Substitutions in a minibinder directed at Spt5

The target is the transcription elongation factor Spt5 from the DPANN group.

Target sequence: MIFIIKVTTNKESRALEMISERAIKNKIKLLSIASPYGLRGYLIIEAKNRDDVEEAAFNLPYVKGIIGKTVSFEEIKSMLKPEMEDFNIKVGDIVEMISDHFKNEKGKVTRIDKKKEEVVVSLLGAAVPIPITVKIDNVRVIRRESEKEDDS

Starting binder sequence: SEEERRRRELREKLKILLREARKRFGYAEEEDPAPFLVDYVESIEDLKRMIRFIEKNLELYPAEFYVQ

Backbone model:
């Protein structure tokens, strides 16, 4: 079973450390404790029963409580998965920058980081390859890789 | 980068340890969410804490899954 622990925002690592130390010291059988990127103010604990999680997290600093509902594997995937796939951006696409830093510059997507909602773009107008990391919201696709013409 | 390589190594070690811990604790599930969650942990310090935690758990609960 998977449990969600509400903790003080920006204190996730400290709370993880405290829960882990108590579980070891008091021999509380927890399978895993995670502080996933993108879920600020929460920890995820996998254990066989709620009583073990409650004992491990009881009366600790920064721990606000245990969410009353356990979560399924599909719910975890949905919680951690950003809506980046809705942008329909793929490696090899030609994109145009729409932010002030490189507004109207064009580049080829060389890497996509869905966790950070960023893309690495190699500028097309530069004499040398210049990789720029930008937020996905700051680019738009103008040519798909499937219409490949000079991909090198 | 050096940090990206280090993070990858820690994630792989953590996945191996979690697989071993599932066997020892008799935690048989159709799907294992832990390897999925590990890929979403970015802090090297948190990865180290998770590894240390599992390593200590494996020391505390040896070989209980062979009761057949």
């Amino acid at each position: 079973m998977i449990f969600i622990i509400k903790v003080t925002t920006n204190k996730e690592s400290r709370a993880l450390e405290m829960i882990s130390e108590r579980a070891i010291k008091n021999k509380i059988k927890l399978l895993s404790i995670a502080s996933p990127y993108g879920l600020r103010g929460y920890l995820i604990i996998e254990a066989k029963n709620r009583d073990d999680v409650e004992e491990a997290a009881f009366n600790l600093p920064y721990v606000k409580g245990i969410i009353g509902k356990t979560v399924s594997f599909e719910e975890i995937k949905s919680m951690l998965k950003p809506e980046m796939e809705d942008f329909n951006i793929k490696v090899g696409d030609i994109v145009e920058m729409i932010s002030d830093h490189f507004k109207n510059e064009k580049g080829k997507v060389t890497r996509i980081d869905k966790k950070k909602e960023e893309v690495v773009v190699s500028l097309l107008g530069a004499a040398v390859p210049i990789p720029i990391t930008v937020k996905i919201d700051n680019v738009r696709v103008i040519r798909r890789e499937s219409e490949k013409e000079d991909d090198s | 980068s050096e940090e990206e390589r280090r993070r990858r190594e820690l994630r792989e070690k953590l996945k191996i340890l979690l697989r071993e811990a599932r066997k020892r604790f008799g935690y048989a599930e159709e799907e294992d969410p832990a390897p999925f969650l590990v890929d979403y942990v970015e802090s090297i310090e948190d990865l180290k804490r998770m590894i240390r935690f599992i390593e200590k758990n494996l020391e505390l609960y040896p070989a209980e899954f062979y009761v057949q």

Every structure and binding outcome here comes from computation, and none from measurement.

The starting binder is the first reference, and the first trial applies p.Tyr27Asp/p.Glu42Asp: predicted binding deteriorates. In the binder's loops, Tyr27 lies against target Leu31 and Glu46 and hydrogen-bonds to the Met1 backbone, while Glu42 meets target Tyr37. Aspartate may be too short for these roles, but the variant cannot be placed reliably, and neither substitution is isolated.

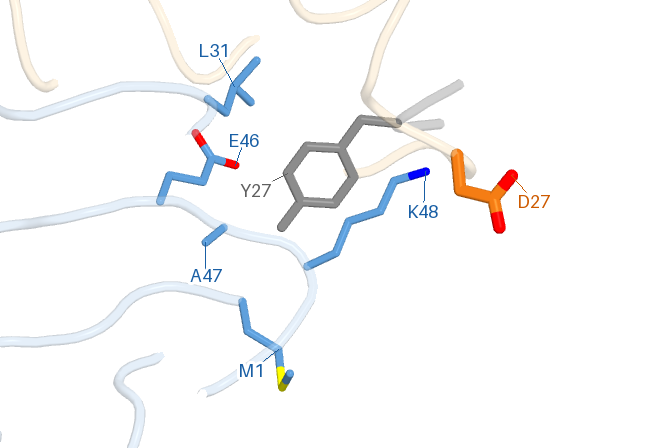
Substitution p.Tyr27Asp overlaid on the reference pose, with the old side chain gray, the new one orange, and target residues including Met1, Leu31 and Glu46 blue. Each close-up shows one of several predicted models, with close polar atoms joined by dashes; the text counts only contacts that most of the models share.

Against the target, p.Tyr40Phe/p.Glu64Met makes for a worse predicted binder. Tyr40, in binder helix 2, contacts target Pro36 and Leu80 and shares a backbone hydrogen bond with Tyr37; the binder's loop residue Glu64 has no stable contact. Phenylalanine could keep that backbone bond, and without a dependable pose the cause remains open.

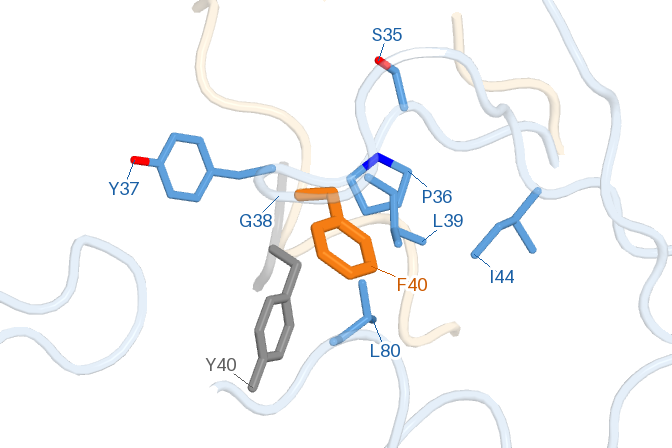
Substitution p.Tyr40Phe overlaid near target Pro36, Tyr37 and Leu80.

The binder bearing p.Glu42Ile is predicted to engage the target less tightly than the reference does. Its placement is uncertain, but a branched, nonpolar side chain may fit beside target Tyr37 less well than flexible glutamate.

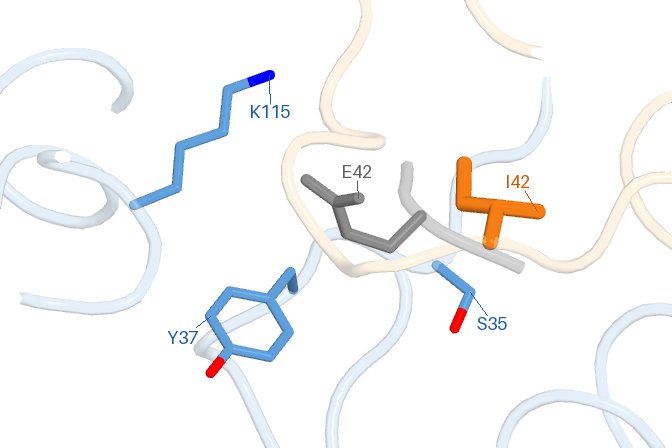
Substitution p.Glu42Ile overlaid near target Ser35 and Tyr37.

The computed verdict on p.Asp46His is affinity-reducing. Asp46, in binder helix 3, hydrogen-bonds to target Ser13. A bulkier ring plausibly disrupts that pairing, although no reliable pose confirms it.

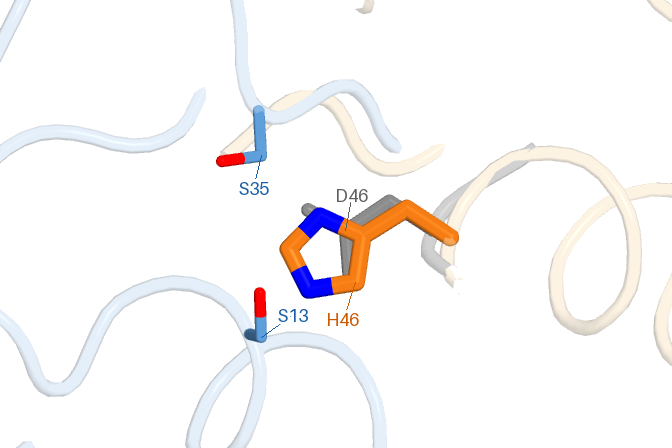
Substitution p.Asp46His overlaid near target Ser13 and Ser35.

With p.Phe36Trp, predicted binding holds steady, and the reference is retained. Phe36, in binder helix 2, rests against target Phe73, Ile76 and Lys77. Another aromatic ring may cover the same patch, though its placement is unresolved.

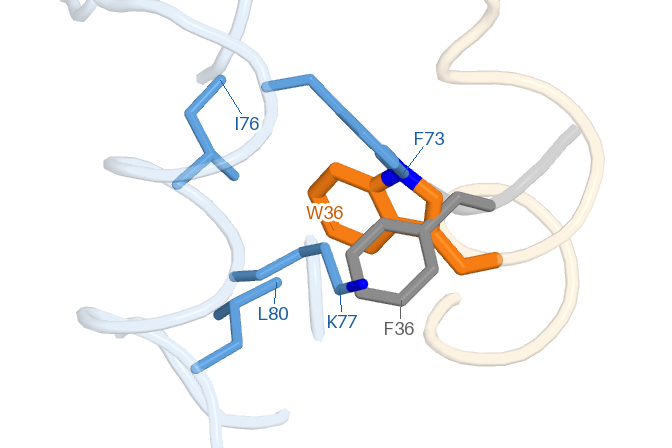
Substitution p.Phe36Trp beside target Phe73, Ile76 and Lys77.

Substitution p.Glu29Val makes for a worse binder in the prediction. This loop glutamate only grazes target Met1, and the variant has no trustworthy pose, so the contacts do not explain the loss.

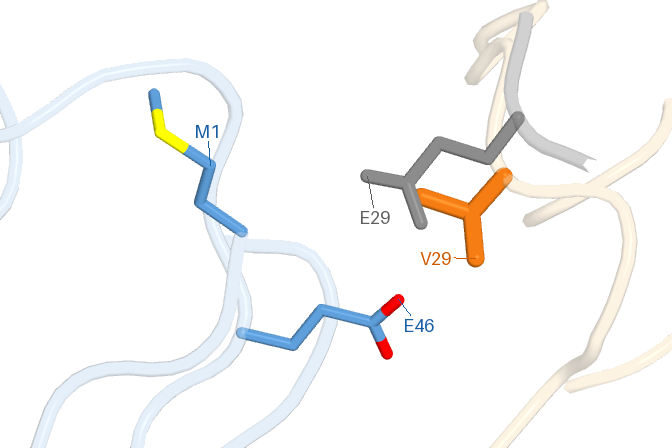
Substitution p.Glu29Val near target Met1 and Glu46.

The binder bearing p.Phe36Val is expected to hold the target less tightly than the reference does. Its pose is uncertain, but the tolerance of tryptophan suggests that the patch around target Phe73 needs a larger side chain than valine.

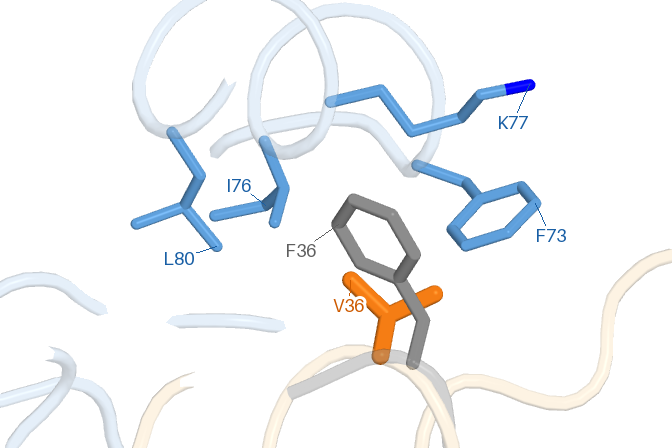
Substitution p.Phe36Val overlaid near target Phe73, Ile76 and Lys77.

The prediction for p.Leu60Ile is affinity-neutral. Leu60, in binder helix 3, brushes target Ile24 and Lys27. Isoleucine settles against Ile24 without evident benefit and is not carried forward.

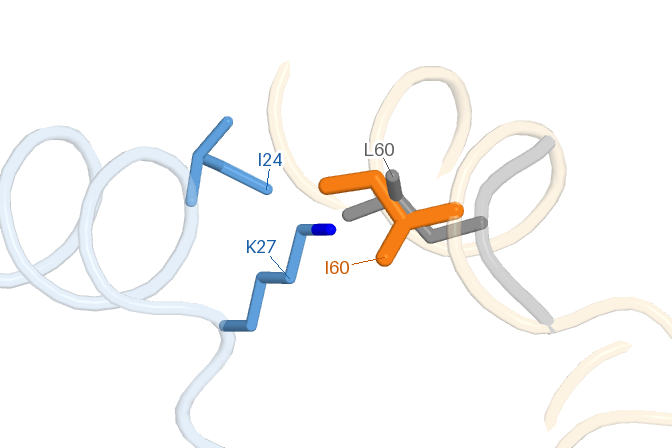
Substitution p.Leu60Ile beside target Ile24 and Lys27.

With p.Leu18Ile/p.Glu29Asp, modelled binding holds steady. Leu18, in binder helix 1, only skims target Leu31 and Ser32, as binder Glu29 does target Met1. Conservative changes at such marginal sites may matter little, though the variant's pose is unsettled. The starting design remains the reference.

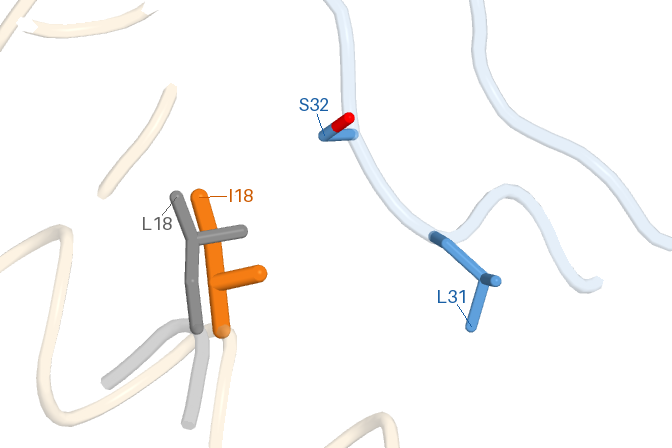
Substitution p.Leu18Ile near target Leu31 and Ser32.

Against the target, p.Phe53Leu makes for a better predicted binder, which becomes the reference. Phe53, in binder helix 3, contacts target Ser20, Ala23, Ile24, Leu30 and Ile33, whereas leucine keeps only Ser20 and Ile33. Binder Phe25 also loses its backbone hydrogen bond to target Lys48. These losses do not explain the gain; perhaps the smaller side chain lets the helix sit more comfortably.

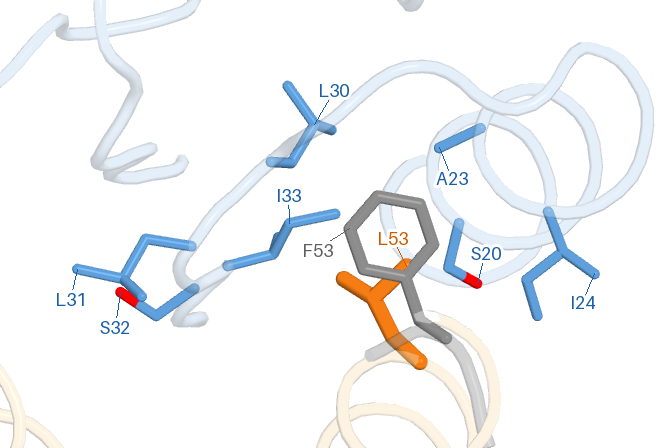
Substitution p.Phe53Leu among target Ser20, Ile24, Leu30 and Ile33.

The binder bearing p.Leu60Asp is predicted to engage the target more tightly than the reference, and replaces it. Leucine rests on target Lys27, while aspartate has no persistent contact, and binder Leu53 loses contact with target Ser20. Attraction between the new negative charge and the nearby lysine is a possible reason, though these contacts do not establish it.

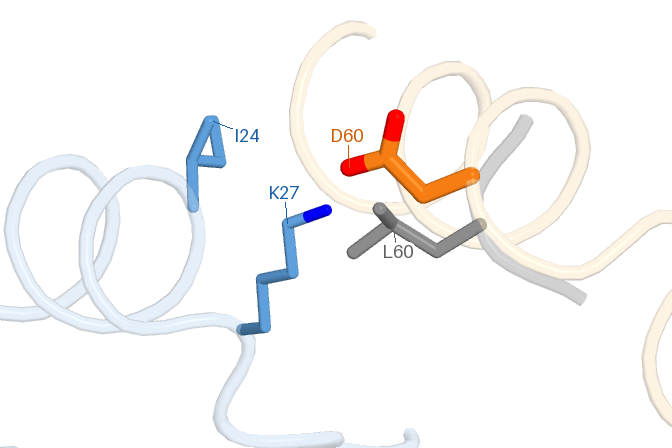
Substitution p.Leu60Asp near target Ile24 and Lys27.

The pair p.Phe36Met/p.Asp60Tyr is computed to be affinity-reducing. Methionine keeps the current contacts of binder Phe36 with target Phe73, Lys77 and Leu80. The new tyrosine leans on target Lys27, while binder Tyr61 ceases to. Losing either the aromatic ring at 36 or the charge at 60 could be responsible.

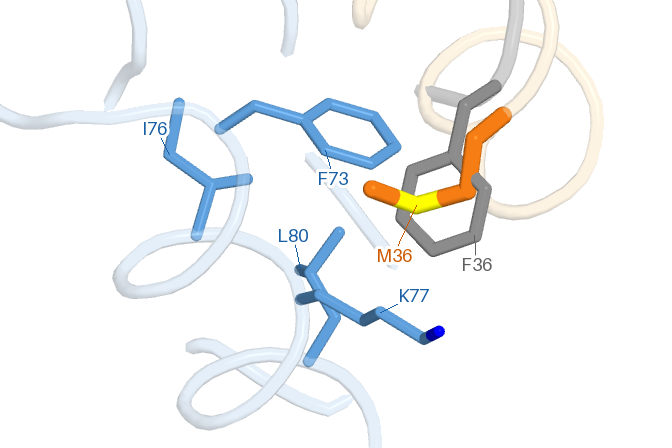
Substitution p.Phe36Met beside target Phe73, Lys77 and Leu80.

With p.Asn57Tyr, predicted binding holds steady, so the reference stays. Asn57, in binder helix 3, hydrogen-bonds to the backbone of target Leu30. Tyrosine instead lies across target Lys29, Leu30 and Leu31, and binder Asp60 gains contact with target Lys27. Added packing may offset the lost bond.

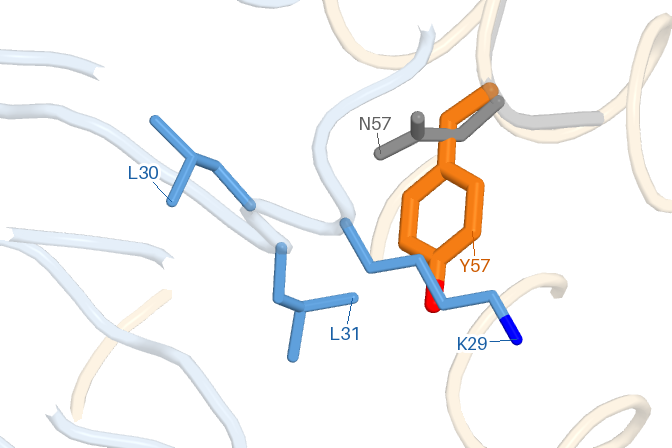
Substitution p.Asn57Tyr near target Lys29, Leu30 and Leu31, with the old binder overlaid on the new pose.

The pair p.Asp32Glu/p.Lys56Thr makes for a worse modelled binder. The binder's loop residue Asp32 sits near the like charge of target Glu46; glutamate keeps that charge and just reaches target Phe73. In helix 3, threonine retains lysine's contact with target Ile24. Binder Tyr27 gains a hydrogen bond to the target's Ala47 backbone and binder Ile54 meets target Leu31, but binder Leu53 leaves target Ile33 and binder Tyr61 loses its bond to the target's Lys27 backbone. The losses may outweigh the gains.

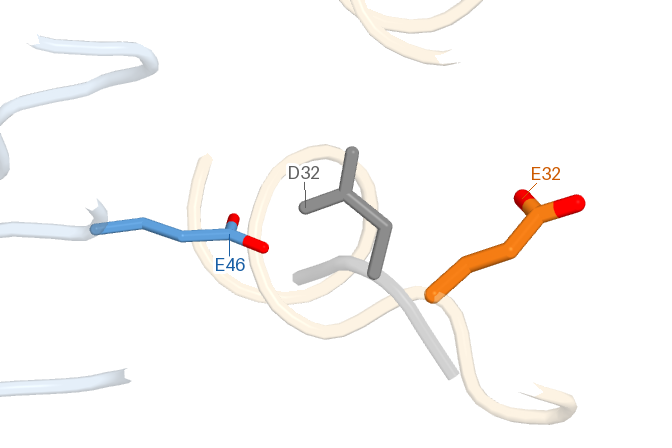
Substitution p.Asp32Glu near target Glu46.

The binder bearing p.Tyr40Lys/p.Val41Ala is predicted to engage the target far less tightly than the reference does. Binder Tyr40 contacts target Pro36 and Leu80, whereas the adjoining loop residue Val41 only grazes target Ala34 and Ser35. Putting a charge in place of a ring on this nonpolar patch is the likelier cause, but it is not tested alone and the pose is unreliable.

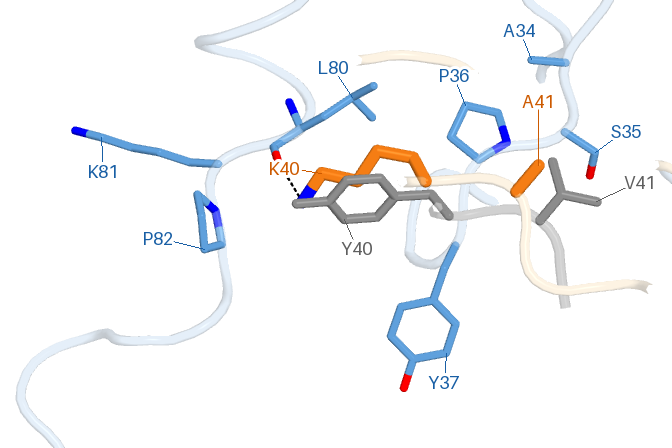
Substitutions p.Tyr40Lys/p.Val41Ala near target Ala34, Pro36, Tyr37 and Leu80.

The computed verdict on p.Asp32Ser/p.Tyr61Phe is strongly affinity-enhancing, and both substitutions enter the reference. Serine replaces a likely repulsion from target Glu46 with a hydrogen bond to it. At loop position 61, phenylalanine gives up the bond to the target's Lys27 backbone but adds Ile28 to its contacts with Lys27 and Lys29. Binder Met50 and Asp60 also gain contact with target Leu16 and Lys27, respectively. Both substitutions are chemically plausible contributors, and their shares cannot be separated.

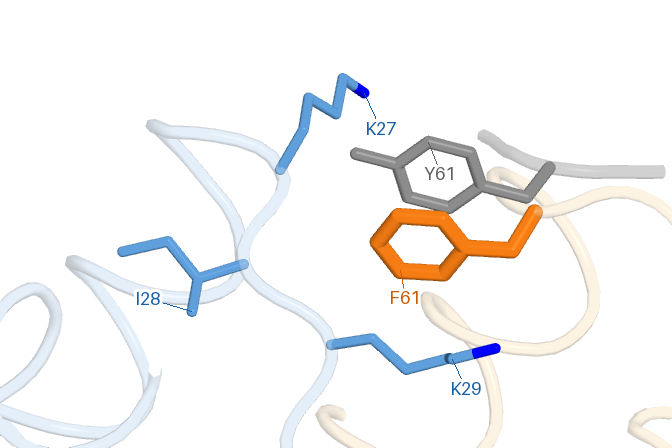
Substitution p.Tyr61Phe beside target Lys27, Ile28 and Lys29.

When p.Asn57Tyr is applied to this reference, predicted binding deteriorates. Tyrosine again trades the backbone bond for packing on target Lys29 through Leu31. Binder Phe36, Leu53 and Ile54 gain contacts, but binder Phe25 parts from target Lys29, Met50 from target Leu16, and Asp46 from its hydrogen-bond partner, target Ser35. A previously neutral substitution can thus become costly, perhaps by shifting a better-fitted interface.

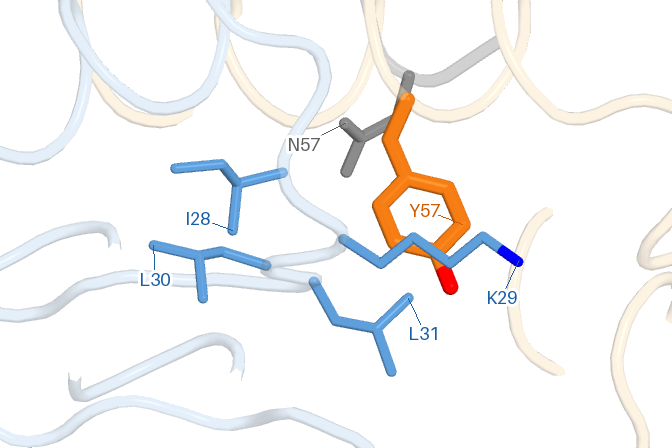
Substitution p.Asn57Tyr beside target Ile28 through Leu31.

Against the target, p.Ile16Arg/p.Asn57Tyr makes for a worse predicted binder. Position 16, in binder helix 1, has no lasting contact with either side chain. Tyrosine packs as before, the same binder Phe25 and Asp46 interactions disappear, and binder Phe36 leaves target Ile76. The preceding trial suggests that tyrosine suffices to explain the decline.

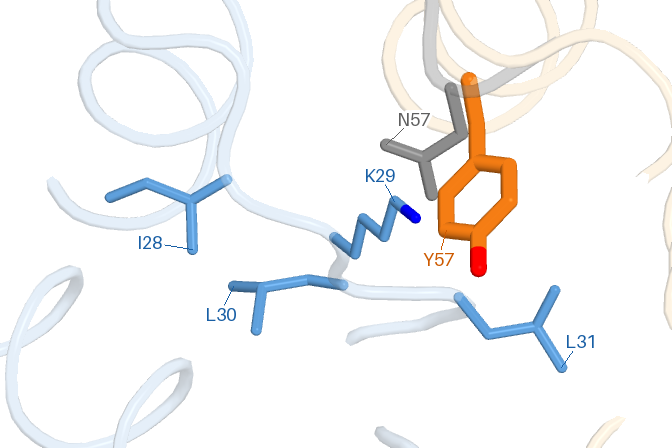
Substitution p.Asn57Tyr with target Lys29, Leu30 and Leu31.

The binder bearing p.Phe61Gly is expected to hold the target less tightly than the reference does. Glycine has no side chain to cover target Lys27, Ile28 and Lys29. Binder Phe65 gains contact with target Lys29 as binder Phe25 loses it, and the salt bridges from binder Asp60 and Glu64 to target Lys27 and Lys29 vanish. The ring probably helps position its neighbors as well as supplying contact.

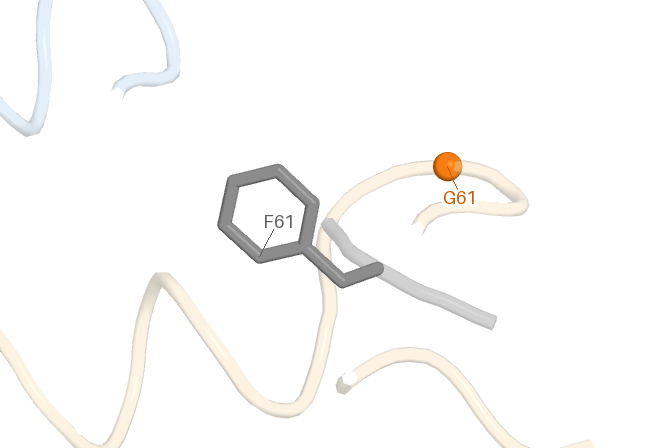
Substitution p.Phe61Gly, with the old binder overlaid on the new pose.

The best design overall carries p.Asp32Ser/p.Phe53Leu/p.Leu60Asp/p.Tyr61Phe. Its predicted binding is far better than that of the starting design, and its interface is modelled with confidence.

Final binder sequence: SEEERRRRELREKLKILLREARKRFGYAEEESPAPFLVDYVESIEDLKRMIRLIEKNLEDFPAEFYVQ

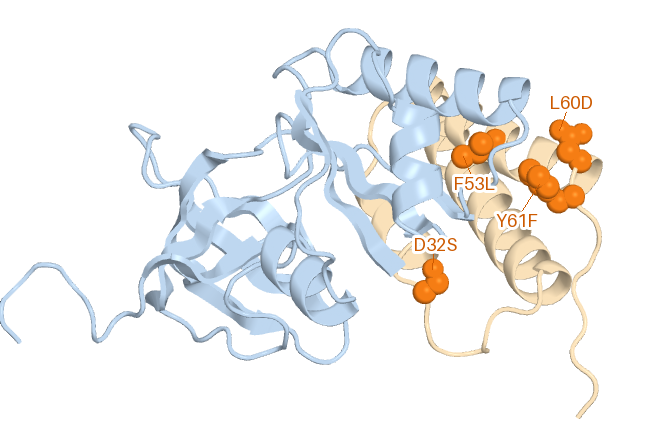
The final complex, with the target pale blue, the binder pale orange and the substituted side chains as orange spheres.

The predictions favor a binder with a large aromatic side chain at 36, against target Phe73, Ile76 and Lys77, and tyrosine at 40, against target Pro36, Tyr37 and Leu80. They prefer leucine to phenylalanine at 53, beside target Ile33, and favor phenylalanine at 61, over target Lys27 through Lys29, together with a small, uncharged hydrogen-bond donor at 32, facing target Glu46.

Around these positions, they favor Glu42 beside target Tyr37, Asp46 bonding to target Ser13 and Ser35, Asn57 bonding to the target's Leu30 backbone, and an acid at 60 for target Lys27. Untested binder residues add packing (Pro33, Leu37, Met50) and salt bridges to target glutamates (Arg22, Arg49, Arg52). The predictions discourage small side chains at 36 and 61, valine at 29, bulky rings at 46 and 57, and, on the evidence of paired substitutions, a charge at 40 or an acid at 27 or 32.